Student: The target is a four helix bundle protein from Verrucomicrobiota, with this sequence: METFEKLEVWREGKELAVEIYRSFRGCRDFSFRDQIQRAAVSVPANIAEGLERNSPAECKQFMSFAKGSAGEVRAFLLIAEEVQLLDKDQAQRLREQAIRVSKRLYRFILSLEARFHLKRGGCRTPFPPST
The binder we start from, a minibinder, has this sequence: SLRRAVLNLLELRRRRFRRRYGKSPIGRAFRRVINVLRRLVDRAGDDRDALHRLFRLADRLYRFFSGFHHDFFHDFFH

Backbone model:
């Protein structure tokens, strides 16, 4: 659908997935490559699914899934750097890109919550004063 | 053994994280990451330096996932 392609968050998520795919094309650790590439593709896939939903609450849920997948990519990039599947500069550039995607997803979720008066995530309430 | 101690720590961290976050997306993501770390620990065998590096990495990732959850629900943007 054209709508999801127009959105900045989808485009940024897709670009992250492309860069992850490119960066790991020659990787001989096939199990690791498969894991990070699946996580990376899940980012734009979940964004697209959320944008197809008519319910703002369902849209938010899929954006939360996408943010989780972006976090998984960030974690795997830390592992990839540690075990030298990527050099330090390459891993850092990809992590910065994934962080930008995470931040945009977070802002998108906050905007949905405010615009449609959605319940914040289960852990967003402050510590209760009476405890 | 050192390798076994690291594997036991990974399992304890997996159980604690699952109890707190259940089968949520962040919980499932942490489980997948732990599974990768377990495979790396097994590959390291008796290499004590690699096992220590993996131990420290596991601790860093556990803290990352705990802070990632806060980014969603409690913490401000970075």
């Amino acid at each position: 659908m054209e709508t999801f392609e127009k959105l900045e968050v989808w485009r940024e998520g897709k670009e992250l997935a492309v860069e992850i795919y490119r960066s790991f094309r020659g990787c001989r650790d096939f199990s690791f490559r498969d894991q990070i590439q699946r996580a990376a593709v899940s980012v734009p896939a979940n964004i697209a699914e959320g944008l197809e939903r008519n319910s703002p609450a369902e849209c938010k849920q899929f954006m939360s899934f996408a943010k989780g997948s972006a976090g998984e990519v960030r974690a795997f990039l830390l592992i990839a750097e540690e075990v030298q599947l990527l050099d330090k500069d390459q891993a850092q550039r990809l992590r910065e890109q994934a962080i930008r995607v995470s931040k945009r997803l977070y802002r998108f979720i906050l905007s949905l919550e405010a615009r449609f008066h959605l319940k914040r995530g289960g852990c967003r309430t402050p510590f209760p004063p009476s405890t | 053994s050192l390798r076994r101690a690291v594997l036991n720590l990974l399992e304890l961290r997996r159980r604690r994280f699952r109890r707190r976050y259940g089968k949520s997306p962040i919980g499932r993501a942490f489980r997948r990451v732990i599974n990768v770390l377990r495979r790396l620990v097994d590959r390291a065998g008796d290499d004590r330096d690699a096992l220590h590096r993996l131990f420290r990495l596991a601790d860093r990732l556990y803290r990352f996932f705990s802070g990632f959850h806060h980014d969603f629900f409690h913490d401000f943007f970075h």
Every structure and every binding effect we discuss is computed, not measured in a laboratory. The first candidate carries V33→L and R43→H on the binder's helix 2 and F64→L on its helix 3. How does it fare?

Tutor: Predicted binding is much weaker, so the starting design stays the incumbent. There, binder V33 sits against target F76, R43 forms a salt bridge with target D29, and F64 lies on target R74 and A75. The model can't place the candidate reliably, so its new contacts are unknown. Histidine is mostly uncharged at neutral pH, so a weakened bridge to D29 may contribute, but three substitutions came together and none can be singled out.

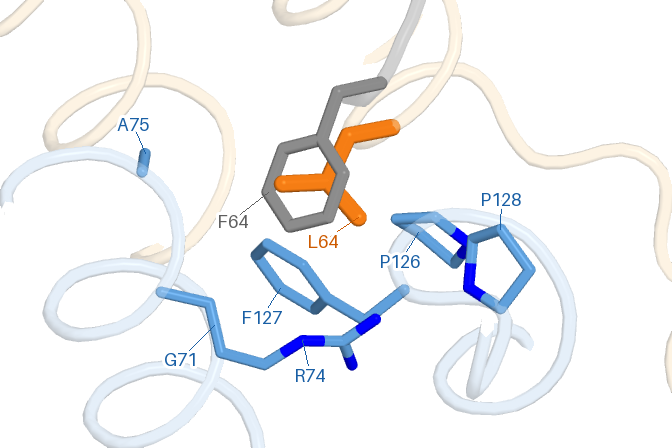
Binder F64→L, with the old side chain in gray, the new one in orange and target residues G71, R74, A75, P126, F127 and P128 in blue. The close-ups each come from a single predicted structure, whose polar contacts are dashed; the text goes by what most predictions agree on, which may be fewer bonds.

Student: Next, F64→Q on helix 3 joins D71→W and D75→M on helix 4. What happens?

Tutor: The combination is predicted to be deleterious, and the incumbent stands. F64 rests on target R74 and A75, D71 only grazes target K67 and Y106, and D75 has no lasting contact. No trustworthy pose exists for the candidate. Glutamine is polar where phenylalanine offered a greasy ring, a possible reason, though the helix 4 substitutions may matter as well.

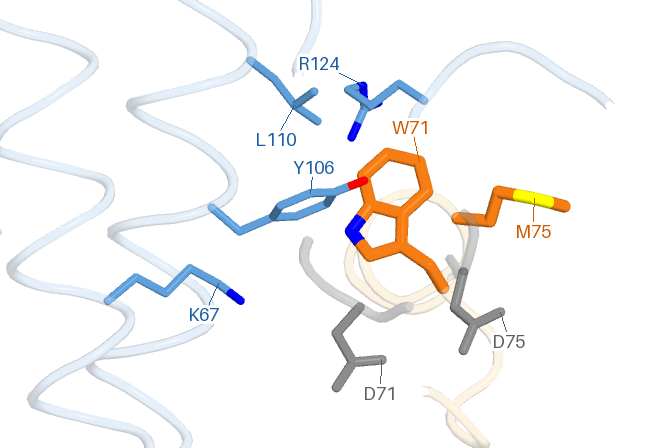
Binder D71→W and D75→M, laid onto the earlier design's pose, with target residues K67, Y106, L110 and R124.

Student: What does V33→M do by itself, in the middle of helix 2?

Tutor: Predicted affinity falls a long way, and the incumbent is kept. V33 packs against target F76, and the model loses a dependable placement once methionine replaces it. Since this is a lone substitution, the drop belongs to it. Methionine is longer than valine, so it may not fit the space beside F76.

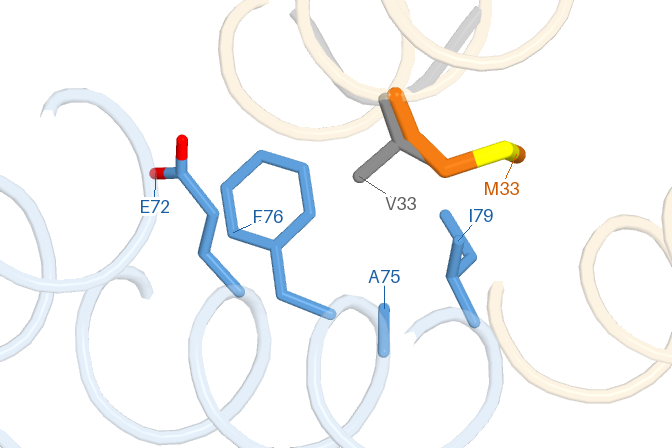
Binder V33→M, laid onto the earlier design's pose, with target residues E72, A75, F76 and I79.

Student: And L61→F on helix 3, which swaps one greasy side chain for a larger one?

Tutor: Predicted binding is far weaker, so nothing changes in the incumbent. L61 nestles among target A75, L78 and I79. The candidate's own contacts can't be read with confidence, but the aromatic ring is probably too bulky for a spot that leucine already fills.

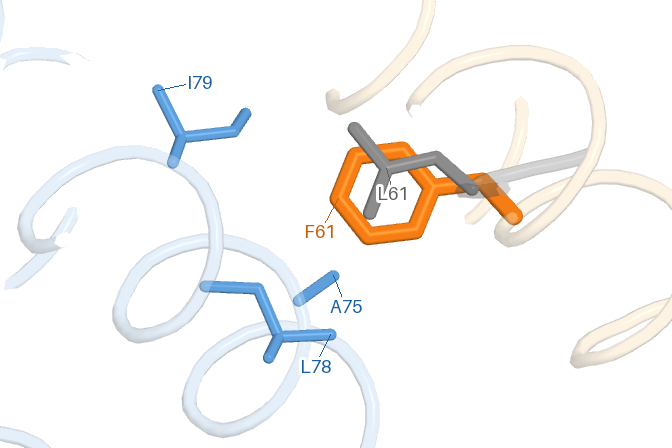
Binder L61→F, with target residues A75, L78 and I79.

Student: Position 64 on helix 3 can be tested alone with F64→I. Does a greasy, non-aromatic side chain serve there?

Tutor: This one is predicted to be deleterious, and the incumbent keeps its phenylalanine. That ring covers target R74 and A75; where isoleucine would settle is uncertain. Both side chains are hydrophobic, so greasiness can't account for the loss, and the contacts don't reveal what does.

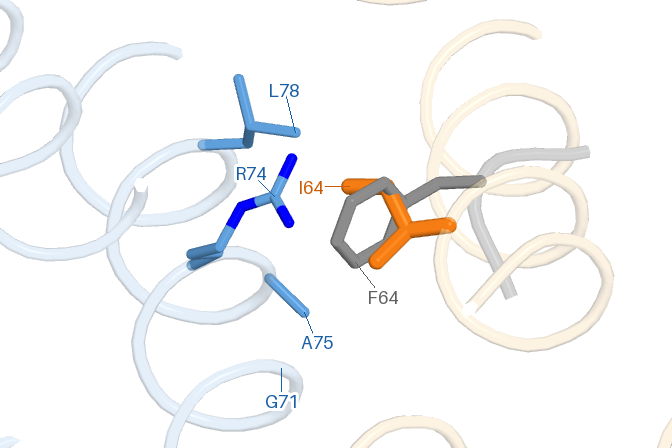
Binder F64→I, with target residues G71, R74, A75 and L78.

Student: What about its neighbor, F65→L?

Tutor: Predicted affinity falls, and the incumbent remains. F65 lies against target A75, while the leucine version has no reliable pose. Leucine is smaller and lacks the ring, so it may cover this small alanine less well.

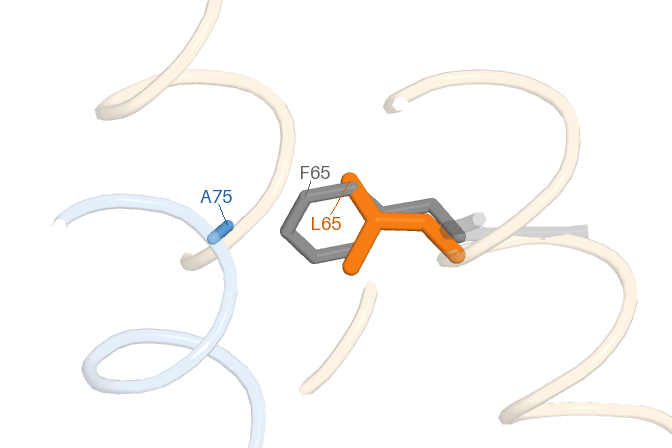
Binder F65→L, with target residue A75.

Student: The next candidate combines L40→F on helix 2 with L57→N and F64→T on helix 3. How does it do?

Tutor: Predicted binding is weaker, and the incumbent holds. L40 touches target V83, L57 covers I79 and E82, and F64 contacts R74 and A75. The replacement contacts are not dependable. Asparagine and threonine both put polar groups where hydrophobic side chains had been, a plausible cost, but the three effects can't be separated.

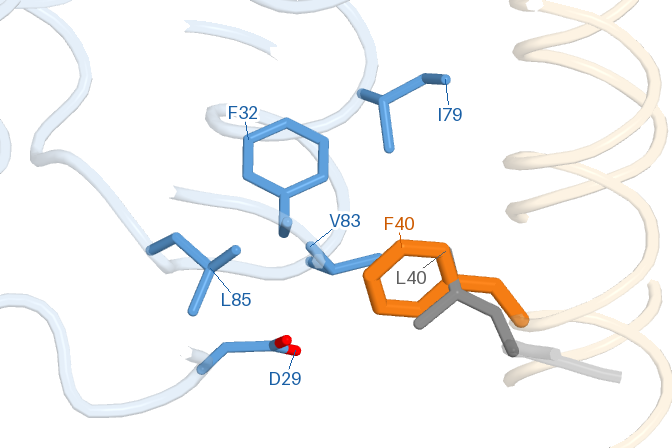
Binder L40→F, with target residues D29, F32, I79, V83 and L85.

Student: Now R32→K and L37→D on helix 2, together with F73→R on helix 4?

Tutor: Together they are predicted to be strongly deleterious, so the incumbent survives. R32 contacts target E72 and forms a salt bridge with it, L37 sits on target I79, and F73 makes no steady contact. No confident placement is available afterward. Lysine keeps the positive charge, so the likelier problem is aspartate's negative charge beside greasy I79, though this trial can't prove it.

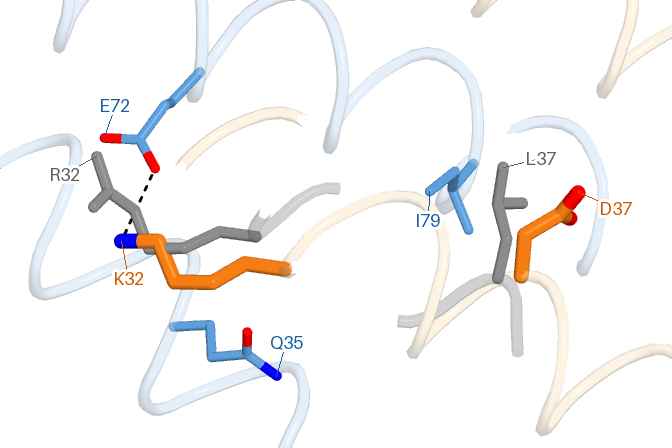
Binder R32→K and L37→D, with target residues Q35, E72 and I79.

Student: L57→I on helix 3 looks very conservative. What is its effect?

Tutor: Predicted affinity falls, and leucine stays in the incumbent. L57 lies over target I79 and E82, but the model gives no firm position for isoleucine. The two side chains match in size and greasiness and differ only in branching. The contacts offer no clear explanation.

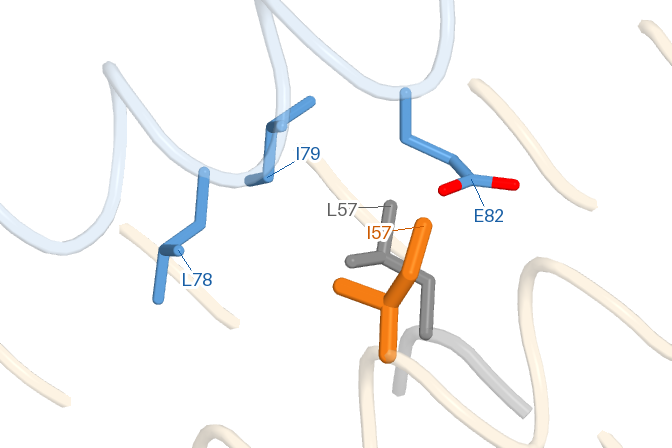
Binder L57→I, with target residues L78, I79 and E82.

Student: Back on helix 2, what does L37→F do?

Tutor: Predicted binding is weaker, leaving the incumbent unchanged. L37 packs on target I79, and the phenylalanine version can't be positioned with confidence. The substitution stands alone, so the loss is its own. The larger, stiffer ring may simply fit poorly against I79.

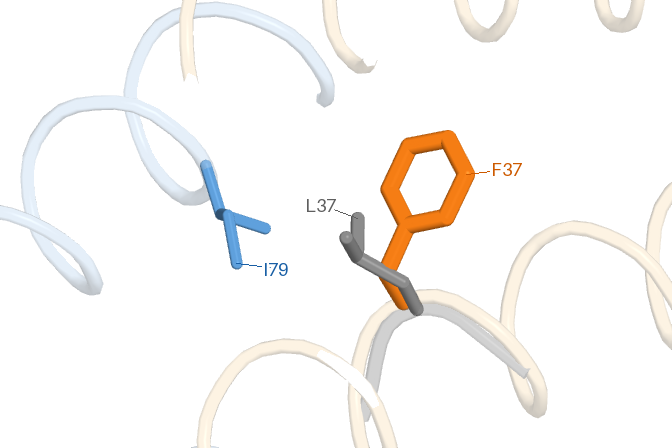
Binder L37→F, with target residue I79.

Student: Consider V36→W and R39→Y on helix 2, with L57→V on helix 3.

Tutor: Predicted affinity falls sharply, and the incumbent is retained. V36 touches target F32, F76 and I79; R39 lightly brushes S31 and Q35; L57 covers I79 and E82. Contacts in the candidate are unresolved. Tryptophan is far larger than valine, so crowding at position 36 is a reasonable suspicion, but not an isolated cause.

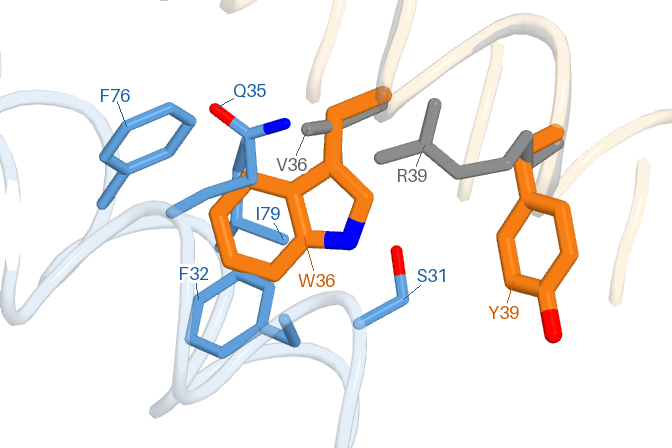
Binder V36→W and R39→Y, laid onto the earlier design's pose, with target residues S31, F32, Q35, F76 and I79.

Student: F68→L sits near the end of helix 3, where the phenylalanine packs on target K67, G68 and G71. What follows?

Tutor: Predicted binding is stronger, so L68 enters the incumbent. Yet the leucine makes only slight contact with target G71 and T125, the pose shifts, and L61 loses its contact with target L78. Contact loss alone would suggest the opposite result. The smaller side chain may let the binder settle differently, but the contacts don't establish that.

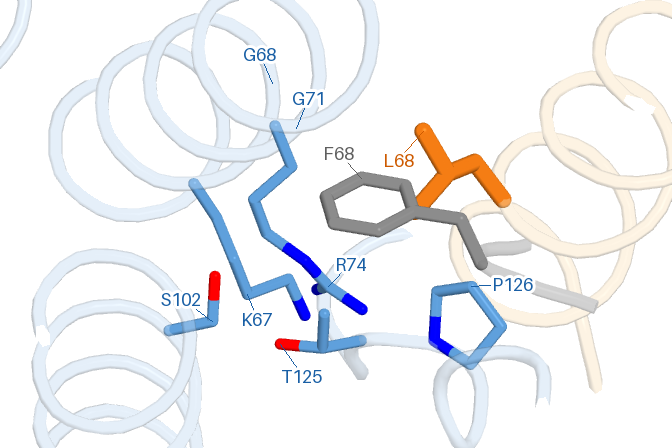
Binder F68→L, with target residues K67, G68, G71, R74, S102, T125 and P126.

Student: With L68 in place, what does R39→S do on helix 2?

Tutor: It is predicted to be beneficial and is carried forward. R39 had a hydrogen bond to target S31; S39 has no steady target contact. That bond therefore seems dispensable in the model. Perhaps holding a long, flexible arginine in place cost more than the bond returned.

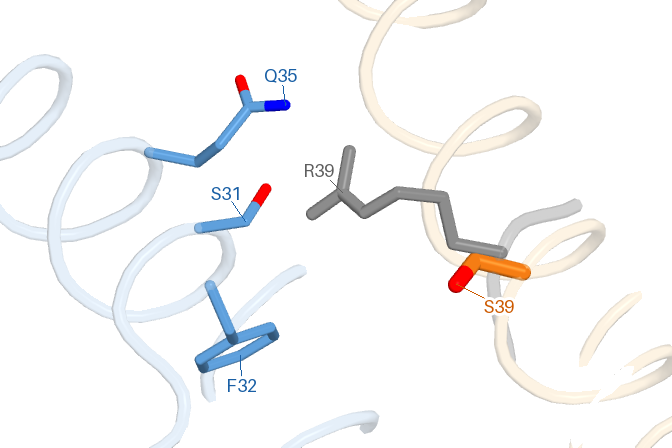
Binder R39→S, with target residues S31, F32 and Q35.

Student: And F73→H on helix 4?

Tutor: This substitution is predicted to be neutral, so the incumbent keeps F73. Neither side chain holds a steady target contact, which fits the lack of effect. Elsewhere, binder F64 loses its contact with target A75, with no clear change in predicted affinity.

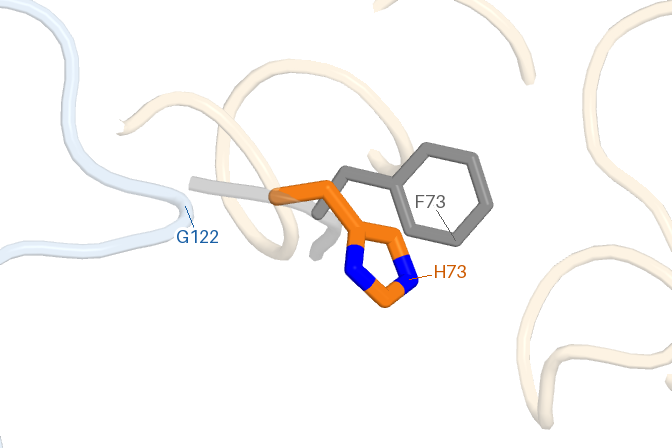
Binder F73→H, with target residue G122.

Student: On helix 2, binder R38 has no steady target contact. What does R38→A change?

Tutor: Predicted affinity rises, and A38 joins L68 and S39 in the incumbent. Alanine doesn't reach the target either, so any benefit is indirect. The pose shifts: V33 gains target A75 while V36 loses target I79. That exchange doesn't explain the gain.

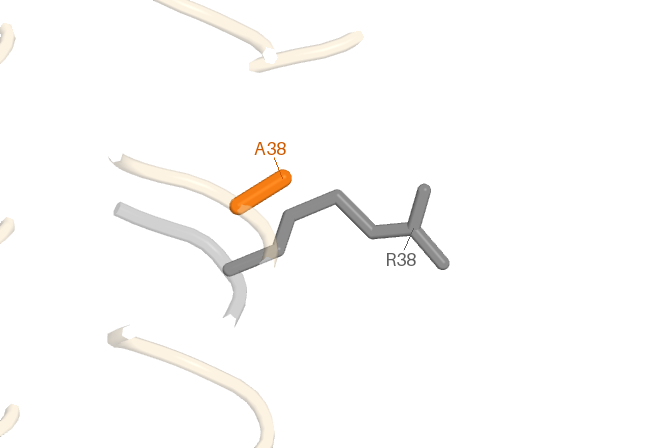
Binder R38→A, with no target residue close enough to be drawn.

Student: The next candidate pairs A29→Y on helix 2 with D71→M and F77→L on helix 4. Does it help?

Tutor: No, the set is predicted to be strongly deleterious, and the incumbent is untouched. A29 had packed on target E72; Y29 reaches both G68 and E72. D71 had only brushed C123 and T125, whereas M71 packs on K67 and Y106. L77 gains a faint touch on R124. So added contacts don't guarantee better predicted binding. The pose also moves, and tyrosine's bulk in alanine's place may be one cause, but the three aren't separated.

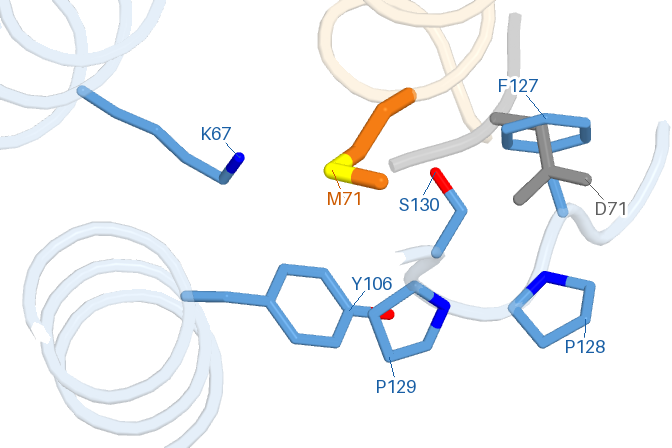
Binder D71→M, with the old binder laid onto the new pose and target residues K67, Y106, F127, P128, P129 and S130.

Student: Three helix 3 substitutions come together next: L57→V, L61→V and F64→L. What is the result?

Tutor: Predicted binding is stronger, and all three are adopted. V57 keeps L57's contacts with target L78, I79 and E82, and V61 keeps A75 and I79. Position 64 moves from G71 and R74 to R74 and A75. As the pose shifts, A29 gains G68, V33 gains E72 and V36 gains Q35, while R32 loses target R38, L40 loses V83 and R53 loses its salt bridge with E82. Smaller side chains may allow a closer fit, but credit belongs to the set.

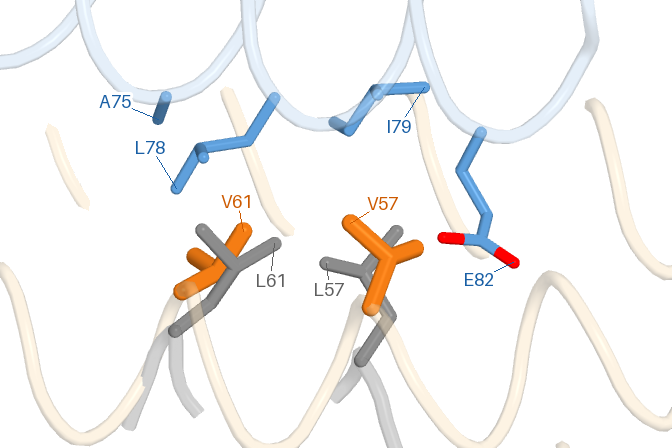
Binder L57→V and L61→V, with target residues A75, L78, I79 and E82.

Student: Which design finishes as the overall best?

Tutor: It is the one just adopted, combining F68→L, R39→S, R38→A, L57→V, L61→V and F64→L. Its predicted binding is far stronger than the starting design's, and its modelled interface is confident. The sequence is: SLRRAVLNLLELRRRRFRRRYGKSPIGRAFRRVINVLASLVDRAGDDRDALHRLFRVADRVYRLFSGLHHDFFHDFFH

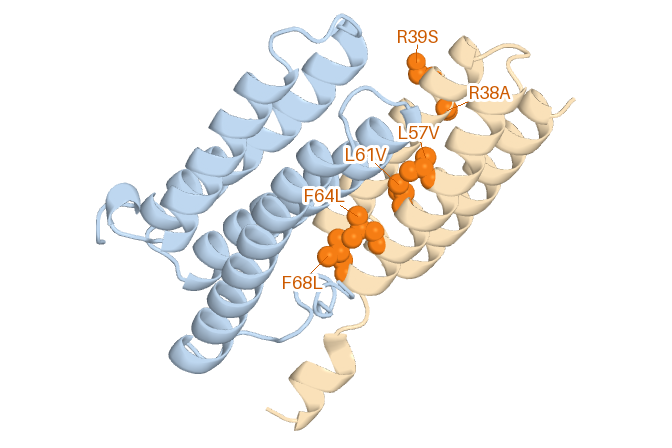
The whole final complex, with the target in pale blue, the binder in pale orange and the side chains that differ from the start shown as orange spheres.

Student: What, then, does this target want from a binder?

Tutor: The predictions favor a greasy seam from binder helices 2 and 3 along target F32, A75, F76, L78 and I79. Keep valine at 33, since methionine alone is costly there, and leucine at 37, where phenylalanine loses out. Valine also serves at 36; tryptophan appears only in a losing combination. At 61, avoid phenylalanine; valine works within the final set. F65 is favored over leucine against A75.

Positions 57 and 64 depend on context. Isoleucine alone is unfavorable at either, while V57 and L64 succeed only as part of the final trio, having each appeared in a losing combination earlier. Polar replacements there appear only in losing combinations.

Around the seam, positive side chains suit the target's acids: R32 faces E72, R43 faces D29, and R56 pairs with E82 in the final model. Keep 29 small, with the caution that tyrosine was tested only in company. Finally, don't preserve a contact for its own sake: leucine at 68, serine at 39 and alanine at 38 are all favored, though the first two give up contacts and the third never had a steady one to lose.